Biochemist: A methionine sits between an asparagine and a lysine in a loop of our target, a MoaF-related domain-containing protein from Gammaproteobacteria. Here are the sequences of the target and of a 90-residue helical minibinder.

Target: MKYLGKMVEYSYEVGEAYSIKFSQNHCTWLCTQGNMKGATGDELYSATEVASNVLFVSWLEGNGEVVSLVLNFDEMRIYCSYVEPAQGRHQWEGTISYWGPIK

Starting binder: MELSPEEKAEVDAEIEGMSFDELVALTKEVLAELGGSMSPRVRSALKELLEEAAESGSGSEEDAEAFRQRLSHPRIRRQFYALAARRRAQ

The two are predicted to dock like this:
């Protein structure tokens, strides 16, 4: 799959920005801007190309938090469902600003 | 154990009135008492905030306001409510 060795940078409309670097079995994500700046994790992830240039990515974080992402590289849009145990589900969307080789 | 809306407002008001050094000290207390049960992403965000404060903080009111803005994120602020709730239960 063409995502290995690549990274995505994106921002949500709520003002947080992130990067994700994809390796064989793990991805490394980082909050690069916003009130959560510095938040990071290294996650065992799954990715499926669900349509041409559309990647569905998901992982489980510590404390049982679940992230599901749709990365639409044709429209350069991201959609996120994030489940926080005991606090519920959050749904965000935003804009992809970079997709390509790890910088 | 969850704070009432009024109790949360009290915590918010306390944070609004804190100096830079008081905000740093409170954040260190949150990490010390709740860091083991805290979401890893929140823990790493709070550690980064403290590292930034140690490297470049002047103690000014501008620094305090920037710090308070970082603490206004709901997932971060909940940790401060959780500490307050824990202490009130004792």
């Amino acid at each position: 799959m063409k995502y290995l060795g690549k990274m995505v940078e994106y921002s949500y409309e709520v003002g947080e920005a992130y990067s994700i670097k994809f390796s064989q079995n793990h991805c490394t994500w980082l909050c690069t801007q916003g009130n959560m700046k510095g938040a990071t994790g290294d996650e065992l992830y799954s990715a499926t190309e669900v349509a041409s240039n559309v990647l569905f990515v998901s992982w489980l974080e510590g404390n049982g938090e679940v992230v599901s992402l749709v990365l639409n590289f044709d429209e350069m849009r991201i959609y996120c469902s994030y489940v926080e145990p005991a606090q519920g589900r959050h749904q965000w969307e935003g804009t992809i600003s970079y997709w390509g080789p790890i910088k | 154990m969850e704070l009432s809306p009024e109790e949360k407002a009290e915590v918010d008001a306390e944070i609004e009135g804190m100096s830079f050094d008081e905000l740093v000290a409170l954040t260190k207390e949150v990490l010390a008492e709740l860091g083991g049960s805290m979401s890893p992403r929140v823990r790493s965000a709070l550690k980064e905030l403290l590292e930034e404060a140690a490297e470049s903080g002047s103690g000014s009111e501008e620094d305090a306001e920037a710090f308070r803005q970082r603490l206004s994120h709901p997932r971060i602020r909940r940790q401060f409510y959780a500490l307050a709730a824990r202490r009130r239960a004792q």

Structural biologist: That is the target's Met36, and the site also takes in the neighbouring strands. Every structure and binding change here comes from a model's prediction, and none is measured. Each trial is compared with the baseline, the best design so far.

Biochemist: Does the Q69E+H73N variant bind more tightly than the starting design?

Structural biologist: Yes, much more tightly in the prediction. The start has no reliable docked position. Now the binder's Glu69, in helix 4, hydrogen-bonds through its backbone to the target's Asn35, while Asn73, in the following loop, hydrogen-bonds to the target's Glu16 and rests on Met36. Neither edit can take the credit alone, and both enter the baseline.

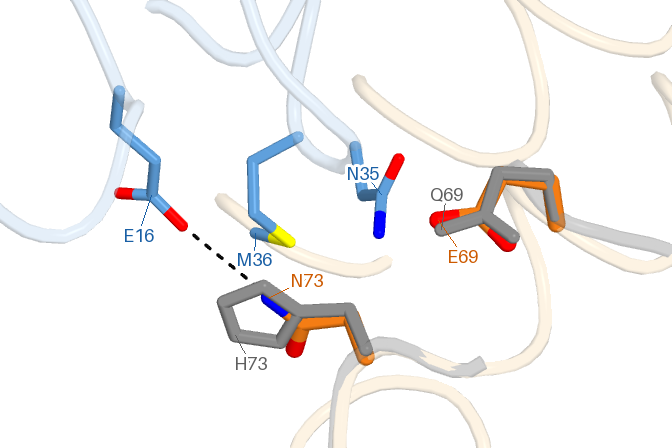
Q69E+H73N near the target's Glu16, Asn35 and Met36, with old side chains gray, new ones orange and target residues blue. The close-ups each come from a single predicted structure, whose polar contacts are dashed; the description keeps to bonds found in a majority of the models.

Biochemist: Would R70K hurt the binder's grip?

Structural biologist: Yes, predicted binding weakens sharply. Arg70, in helix 4, lies against the target's Asn35 and hydrogen-bonds to its Lys37 backbone. With lysine, the model cannot place the binder convincingly. The charge is unchanged, so arginine's reach and broad hydrogen-bonding tip probably matter.

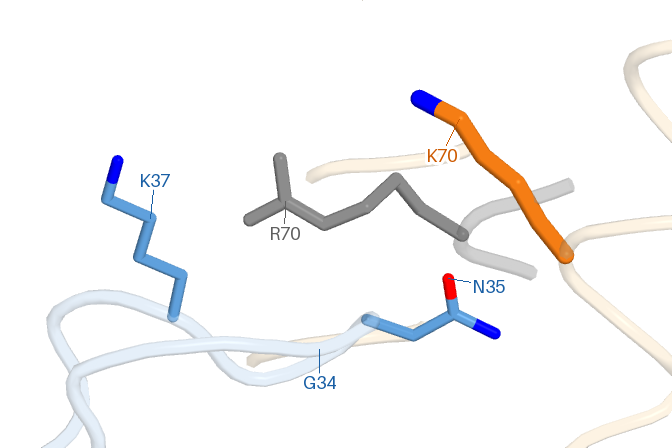
R70K beside the target's Gly34, Asn35 and Lys37.

Biochemist: Verdict on S39H?

Structural biologist: Strongly detrimental, as modelled. The binder's Ser39, in the loop before helix 3, hydrogen-bonds to the target's Glu65. Histidine leaves the docking uncertain, perhaps because its ring cannot fit where a small hydroxyl does.

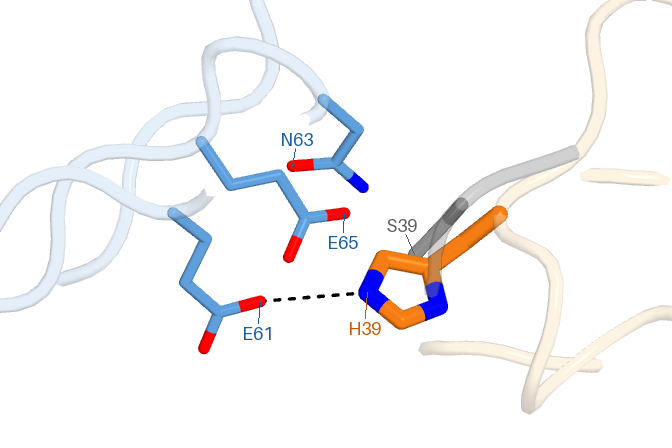
S39H with the target's Glu61, Asn63 and Glu65.

Biochemist: Say what N73T does to the interaction.

Structural biologist: It is predicted to loosen it greatly. The loop asparagine touches the target's Glu16 and Met36, whereas threonine yields no dependable complex. Being shorter and branched near the backbone, it may miss those partners or distort the loop.

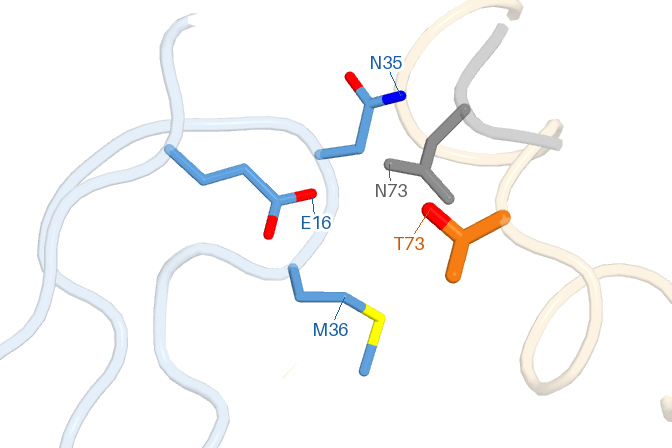
N73T near the target's Glu16, Asn35 and Met36.

Biochemist: Does R78A bind more tightly than the baseline?

Structural biologist: No, far less tightly by prediction. Arg78, in helix 5, forms a salt bridge with the target's Glu84, and both hydrogen-bonds to and packs against its Gln87. Alanine has neither the charge nor the length for this, which plausibly explains why the binder no longer settles.

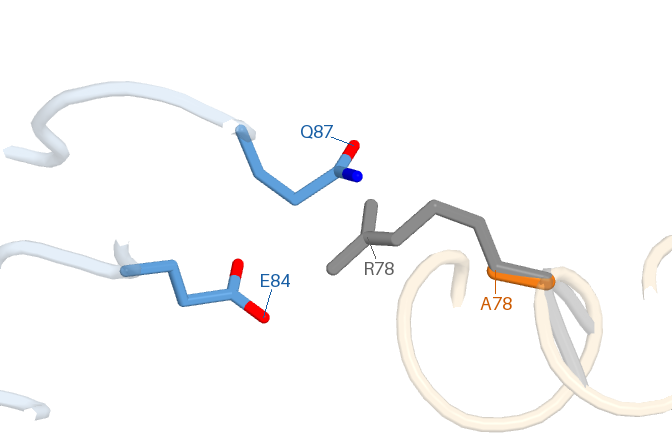
R78A laid onto the earlier design's pose, with the target's Glu84 and Gln87.

Biochemist: Would E52D+I76V weaken the grip?

Structural biologist: Yes, the computed loss is large, and the docking becomes unreliable. Glu52, in helix 3, forms a salt bridge with the target's Lys37, and Ile76, in helix 5, packs against its Met36. Each edit removes one carbon, so either side chain might fall short of its partner.

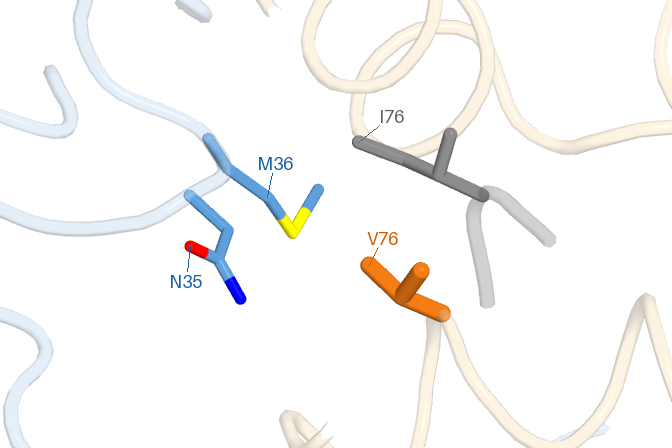
I76V, one edit of the pair, by the target's Asn35 and Met36.

Biochemist: And the verdict on V42A+E52A?

Structural biologist: Heavily detrimental in the model, with no clear binding position left. Both sit in helix 3. Val42 only grazes the target's Met36, while Glu52 supplies the salt bridge to Lys37. Both variants that replace Glu52 fare badly, but each carries another edit, and Val42 could be supporting the binder's own fold.

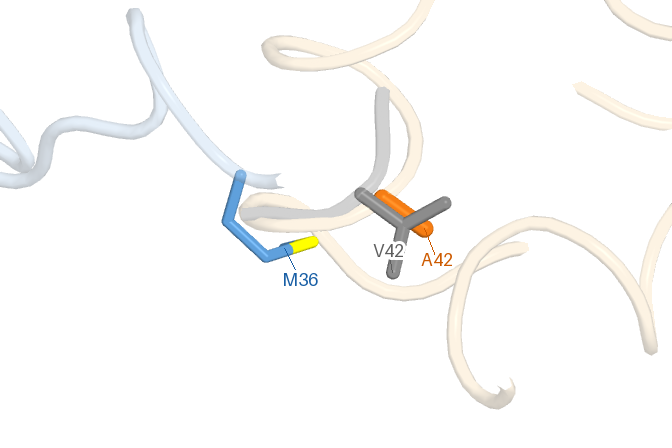
V42A laid onto the earlier design's pose, near the target's Met36.

Biochemist: What does E69S do to the interaction?

Structural biologist: It loosens it drastically, the model says, leaving no trustworthy pose. Glu69 bonds to the target's Asn35 through its backbone, which serine also has, so that contact doesn't explain the result.

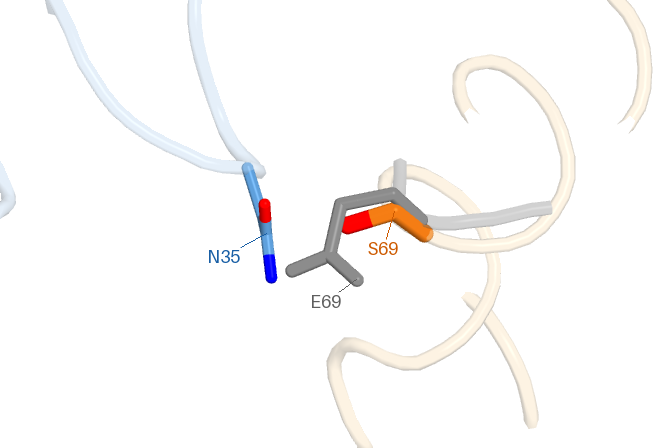
E69S next to the target's Asn35.

Biochemist: Is R75Q a tighter binder than the baseline?

Structural biologist: Yes, it is predicted to be much tighter. Arg75, in helix 5, forms a salt bridge with the target's Glu16 and leans on Met36 and Glu84. Glutamine keeps only the Glu84 packing, but adds hydrogen bonds to Tyr82 and Glu84. Elsewhere, the binder's Ser44 gains a hydrogen bond to the target's Gly38 backbone, and its Arg41 loses a salt bridge to Glu65. The shorter, neutral amide seems to fit well enough to outweigh both lost charge pairs. R75Q joins the baseline.

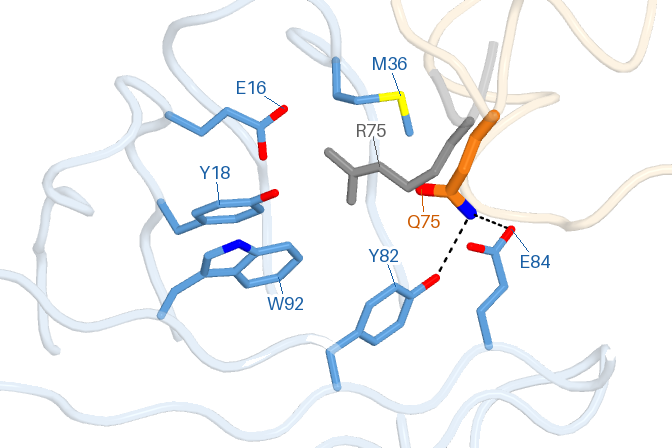
R75Q among the target's Glu16, Tyr18, Met36, Tyr82, Glu84 and Trp92.

Biochemist: Would R41M+N73Y hurt the grip?

Structural biologist: Yes, expected binding drops steeply, and no convincing complex emerges. Arg41, in helix 3, packs against the target's Trp29, Met36 and Tyr82 and forms a salt bridge with Glu61. Methionine could offer packing but no charge. Tyrosine may also be too bulky where the loop's Asn73 meets Met36, so either edit could be responsible.

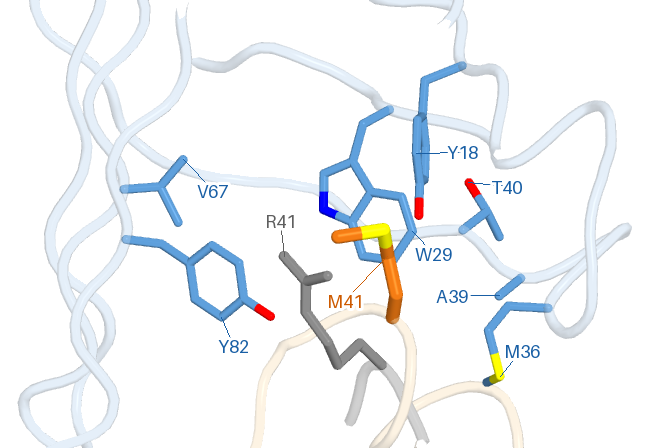
R41M, one edit of the pair, amid the target's Tyr18, Trp29, Met36, Ala39, Thr40, Val67 and Tyr82.

Biochemist: Your verdict on A45G?

Structural biologist: Very detrimental, by prediction. Ala45, in helix 3, sets its methyl against the target's Met36 and Ala39. Glycine removes that group and tends to destabilize helices, and either effect could explain why the docking turns uncertain.

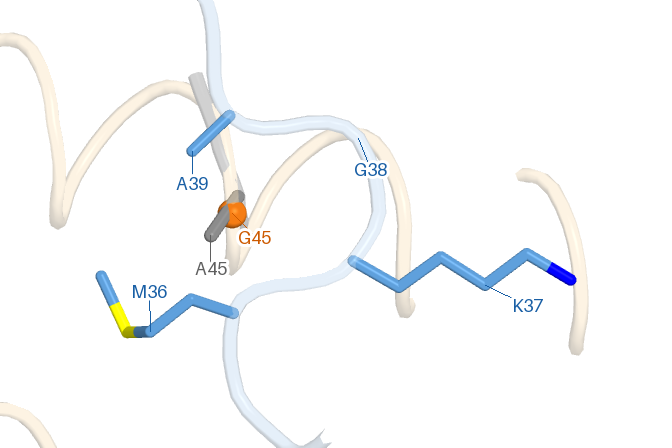
A45G facing the target's Met36, Lys37, Gly38 and Ala39.

Biochemist: Tell me what R78E does to the interaction.

Structural biologist: It loosens the modelled interaction severely, with no settled position. Arg78 pairs with the target's Glu84 and lies on Gln87, and glutamate would put like charges together. Since alanine also fares badly, losing the arginine is probably enough even without repulsion.

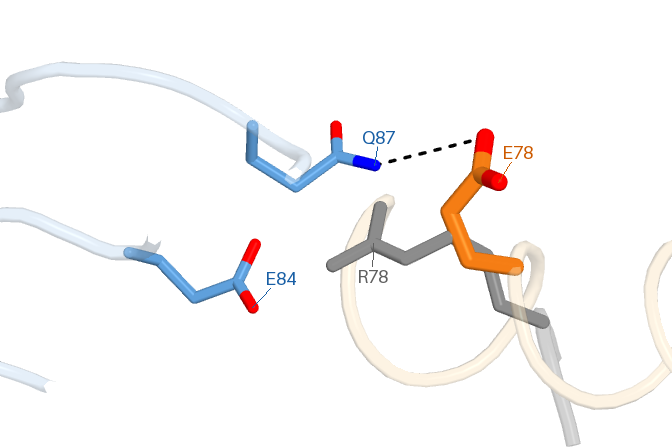
R78E opposite the target's Glu84 and Gln87.

Biochemist: Does R70M+R78A bind more tightly than the baseline?

Structural biologist: No, predicted binding is far weaker and the placement unreliable. Arg70 now hydrogen-bonds to the backbone of the target's Asn35 and Lys37, which methionine's side chain cannot replicate. But R78A removes the Glu84 salt bridge and is damaging alone on an earlier baseline, so this says little about methionine itself.

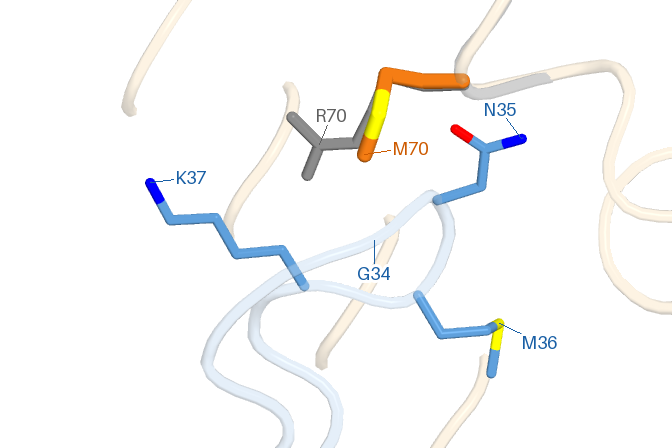
R70M laid onto the earlier design's pose, beside the target's Gly34, Asn35, Met36 and Lys37.

Biochemist: Would E48Y hurt the grip?

Structural biologist: No, it is predicted to improve it. Glu48, in helix 3, packs against the target's Lys37 and Gly38, and tyrosine keeps both partners. Its flat ring may better cover the lysine's hydrocarbon stem and the glycine's backbone. Meanwhile, the binder's Arg41 gains a hydrogen bond to the target's Tyr82, and Ser44 loses its bond to Gly38. E48Y is carried into the baseline.

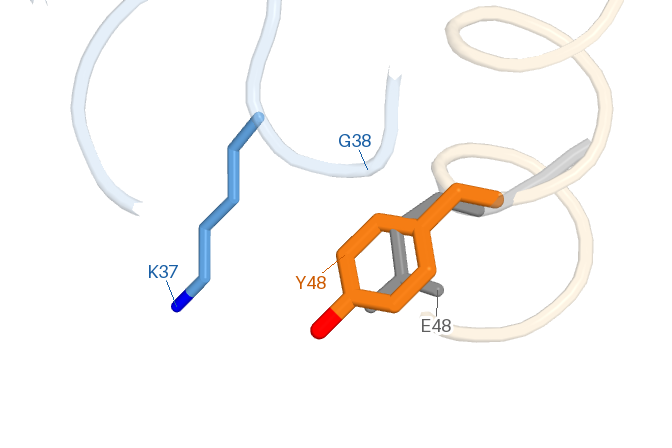
E48Y against the target's Lys37 and Gly38.

Biochemist: Verdict on A66E?

Structural biologist: Neutral, as computed. Neither alanine nor glutamate at this helix 4 position keeps in contact with the target, so the added charge presumably has little to act on. The baseline keeps alanine.

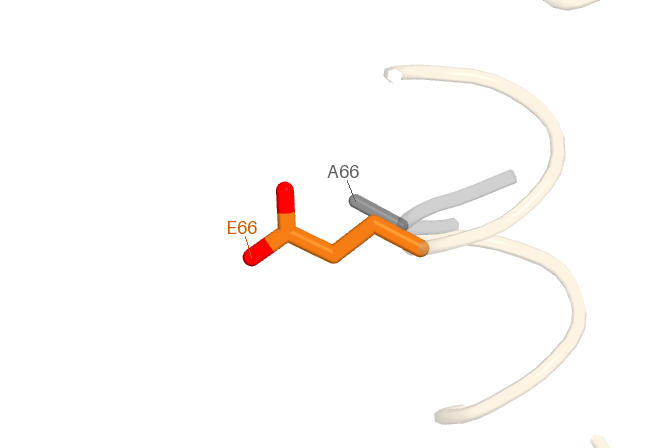
A66E, with no target residue close enough to draw.

Biochemist: What does P5E do to the interaction?

Structural biologist: Nothing notable; the predicted interaction holds. Pro5 is in helix 1, and neither it nor glutamate has a lasting partner on the target. Proline stays.

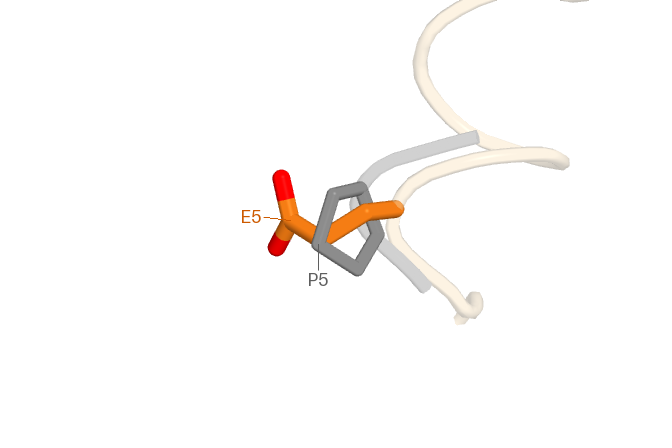
P5E, with no target residue near enough to show.

Biochemist: Does M1Q bind more tightly than the baseline?

Structural biologist: No, about as tightly in the model. At the binder's N-terminus, neither the greasy methionine nor the polar glutamine steadily engages the target. The edit is not kept.

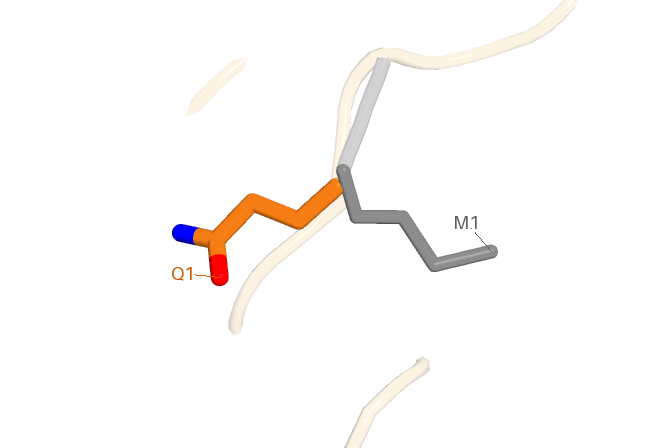
M1Q, without any target residue in drawing range.

Biochemist: Would S44T cost the binder any grip?

Structural biologist: No, predicted binding should hold steady. Ser44, in helix 3, hydrogen-bonds to the target's Thr40 backbone and touches Ala39. Threonine keeps that bond and packs on Thr40 instead, suggesting the shared hydroxyl is what counts. Serine remains.

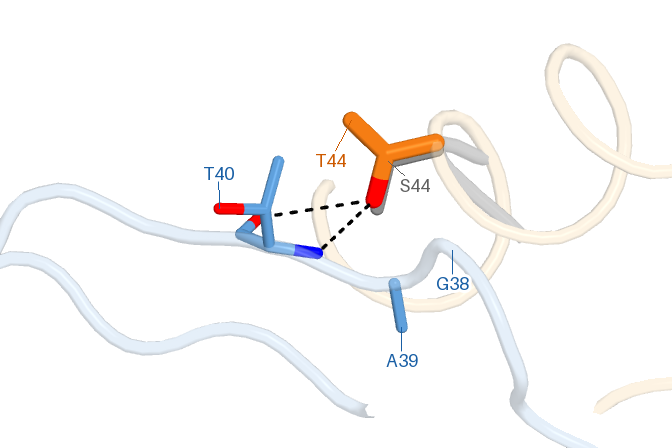
S44T alongside the target's Gly38, Ala39 and Thr40.

Biochemist: Which design comes out best overall?

Structural biologist: The one carrying E48Y+Q69E+H73N+R75Q. Its predicted binding is far better than the start's, and the model is confident of its interface.

Final binder: MELSPEEKAEVDAEIEGMSFDELVALTKEVLAELGGSMSPRVRSALKYLLEEAAESGSGSEEDAEAFRERLSNPQIRRQFYALAARRRAQ

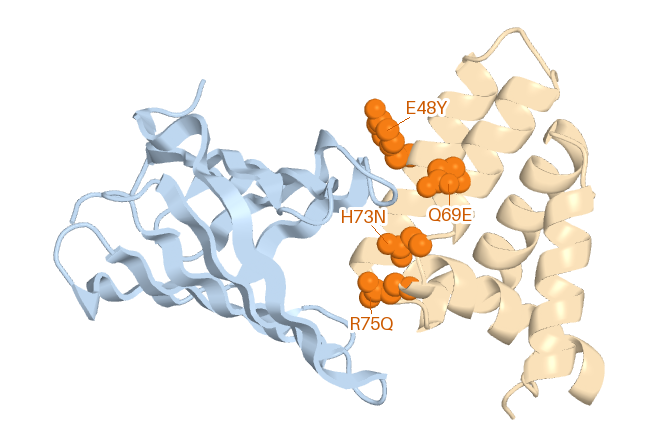
The whole final complex, target pale blue and binder pale orange, with side chains that differ from the start as orange spheres.

Biochemist: So what does this target want from a binder?

Structural biologist: The predictions favor close packing around the target's Met36, supplied by the binder's Arg41, Ala45, Asn73 and Ile76. The rest of that target loop is met by Glu69 and Ser72, which hydrogen-bond to Asn35, by Arg70, which bonds to the loop's backbone, and by the Tyr48 ring over Lys37 and Gly38.

Around this centre, they favor well-placed polar groups: arginine at binder positions 41 and 78 for the target's Glu61 and Glu84, a neutral amide at 75 for Tyr82 and Glu84, and small hydroxyls at 39 and 44 for Glu65 and the Thr40 backbone. The case for Arg41, Glu52 and Ile76 is less certain, since they change only in paired edits.

The substitutions tried at binder positions 1, 5 and 66 matter little. The predictions argue against histidine at 39, glycine at 45, serine at 69, threonine at 73 and removing the positive charge at 78. Nor does charge alone seem to suffice: lysine is a poor stand-in for Arg70, and at 75 glutamine is favored over an arginine that makes a salt bridge.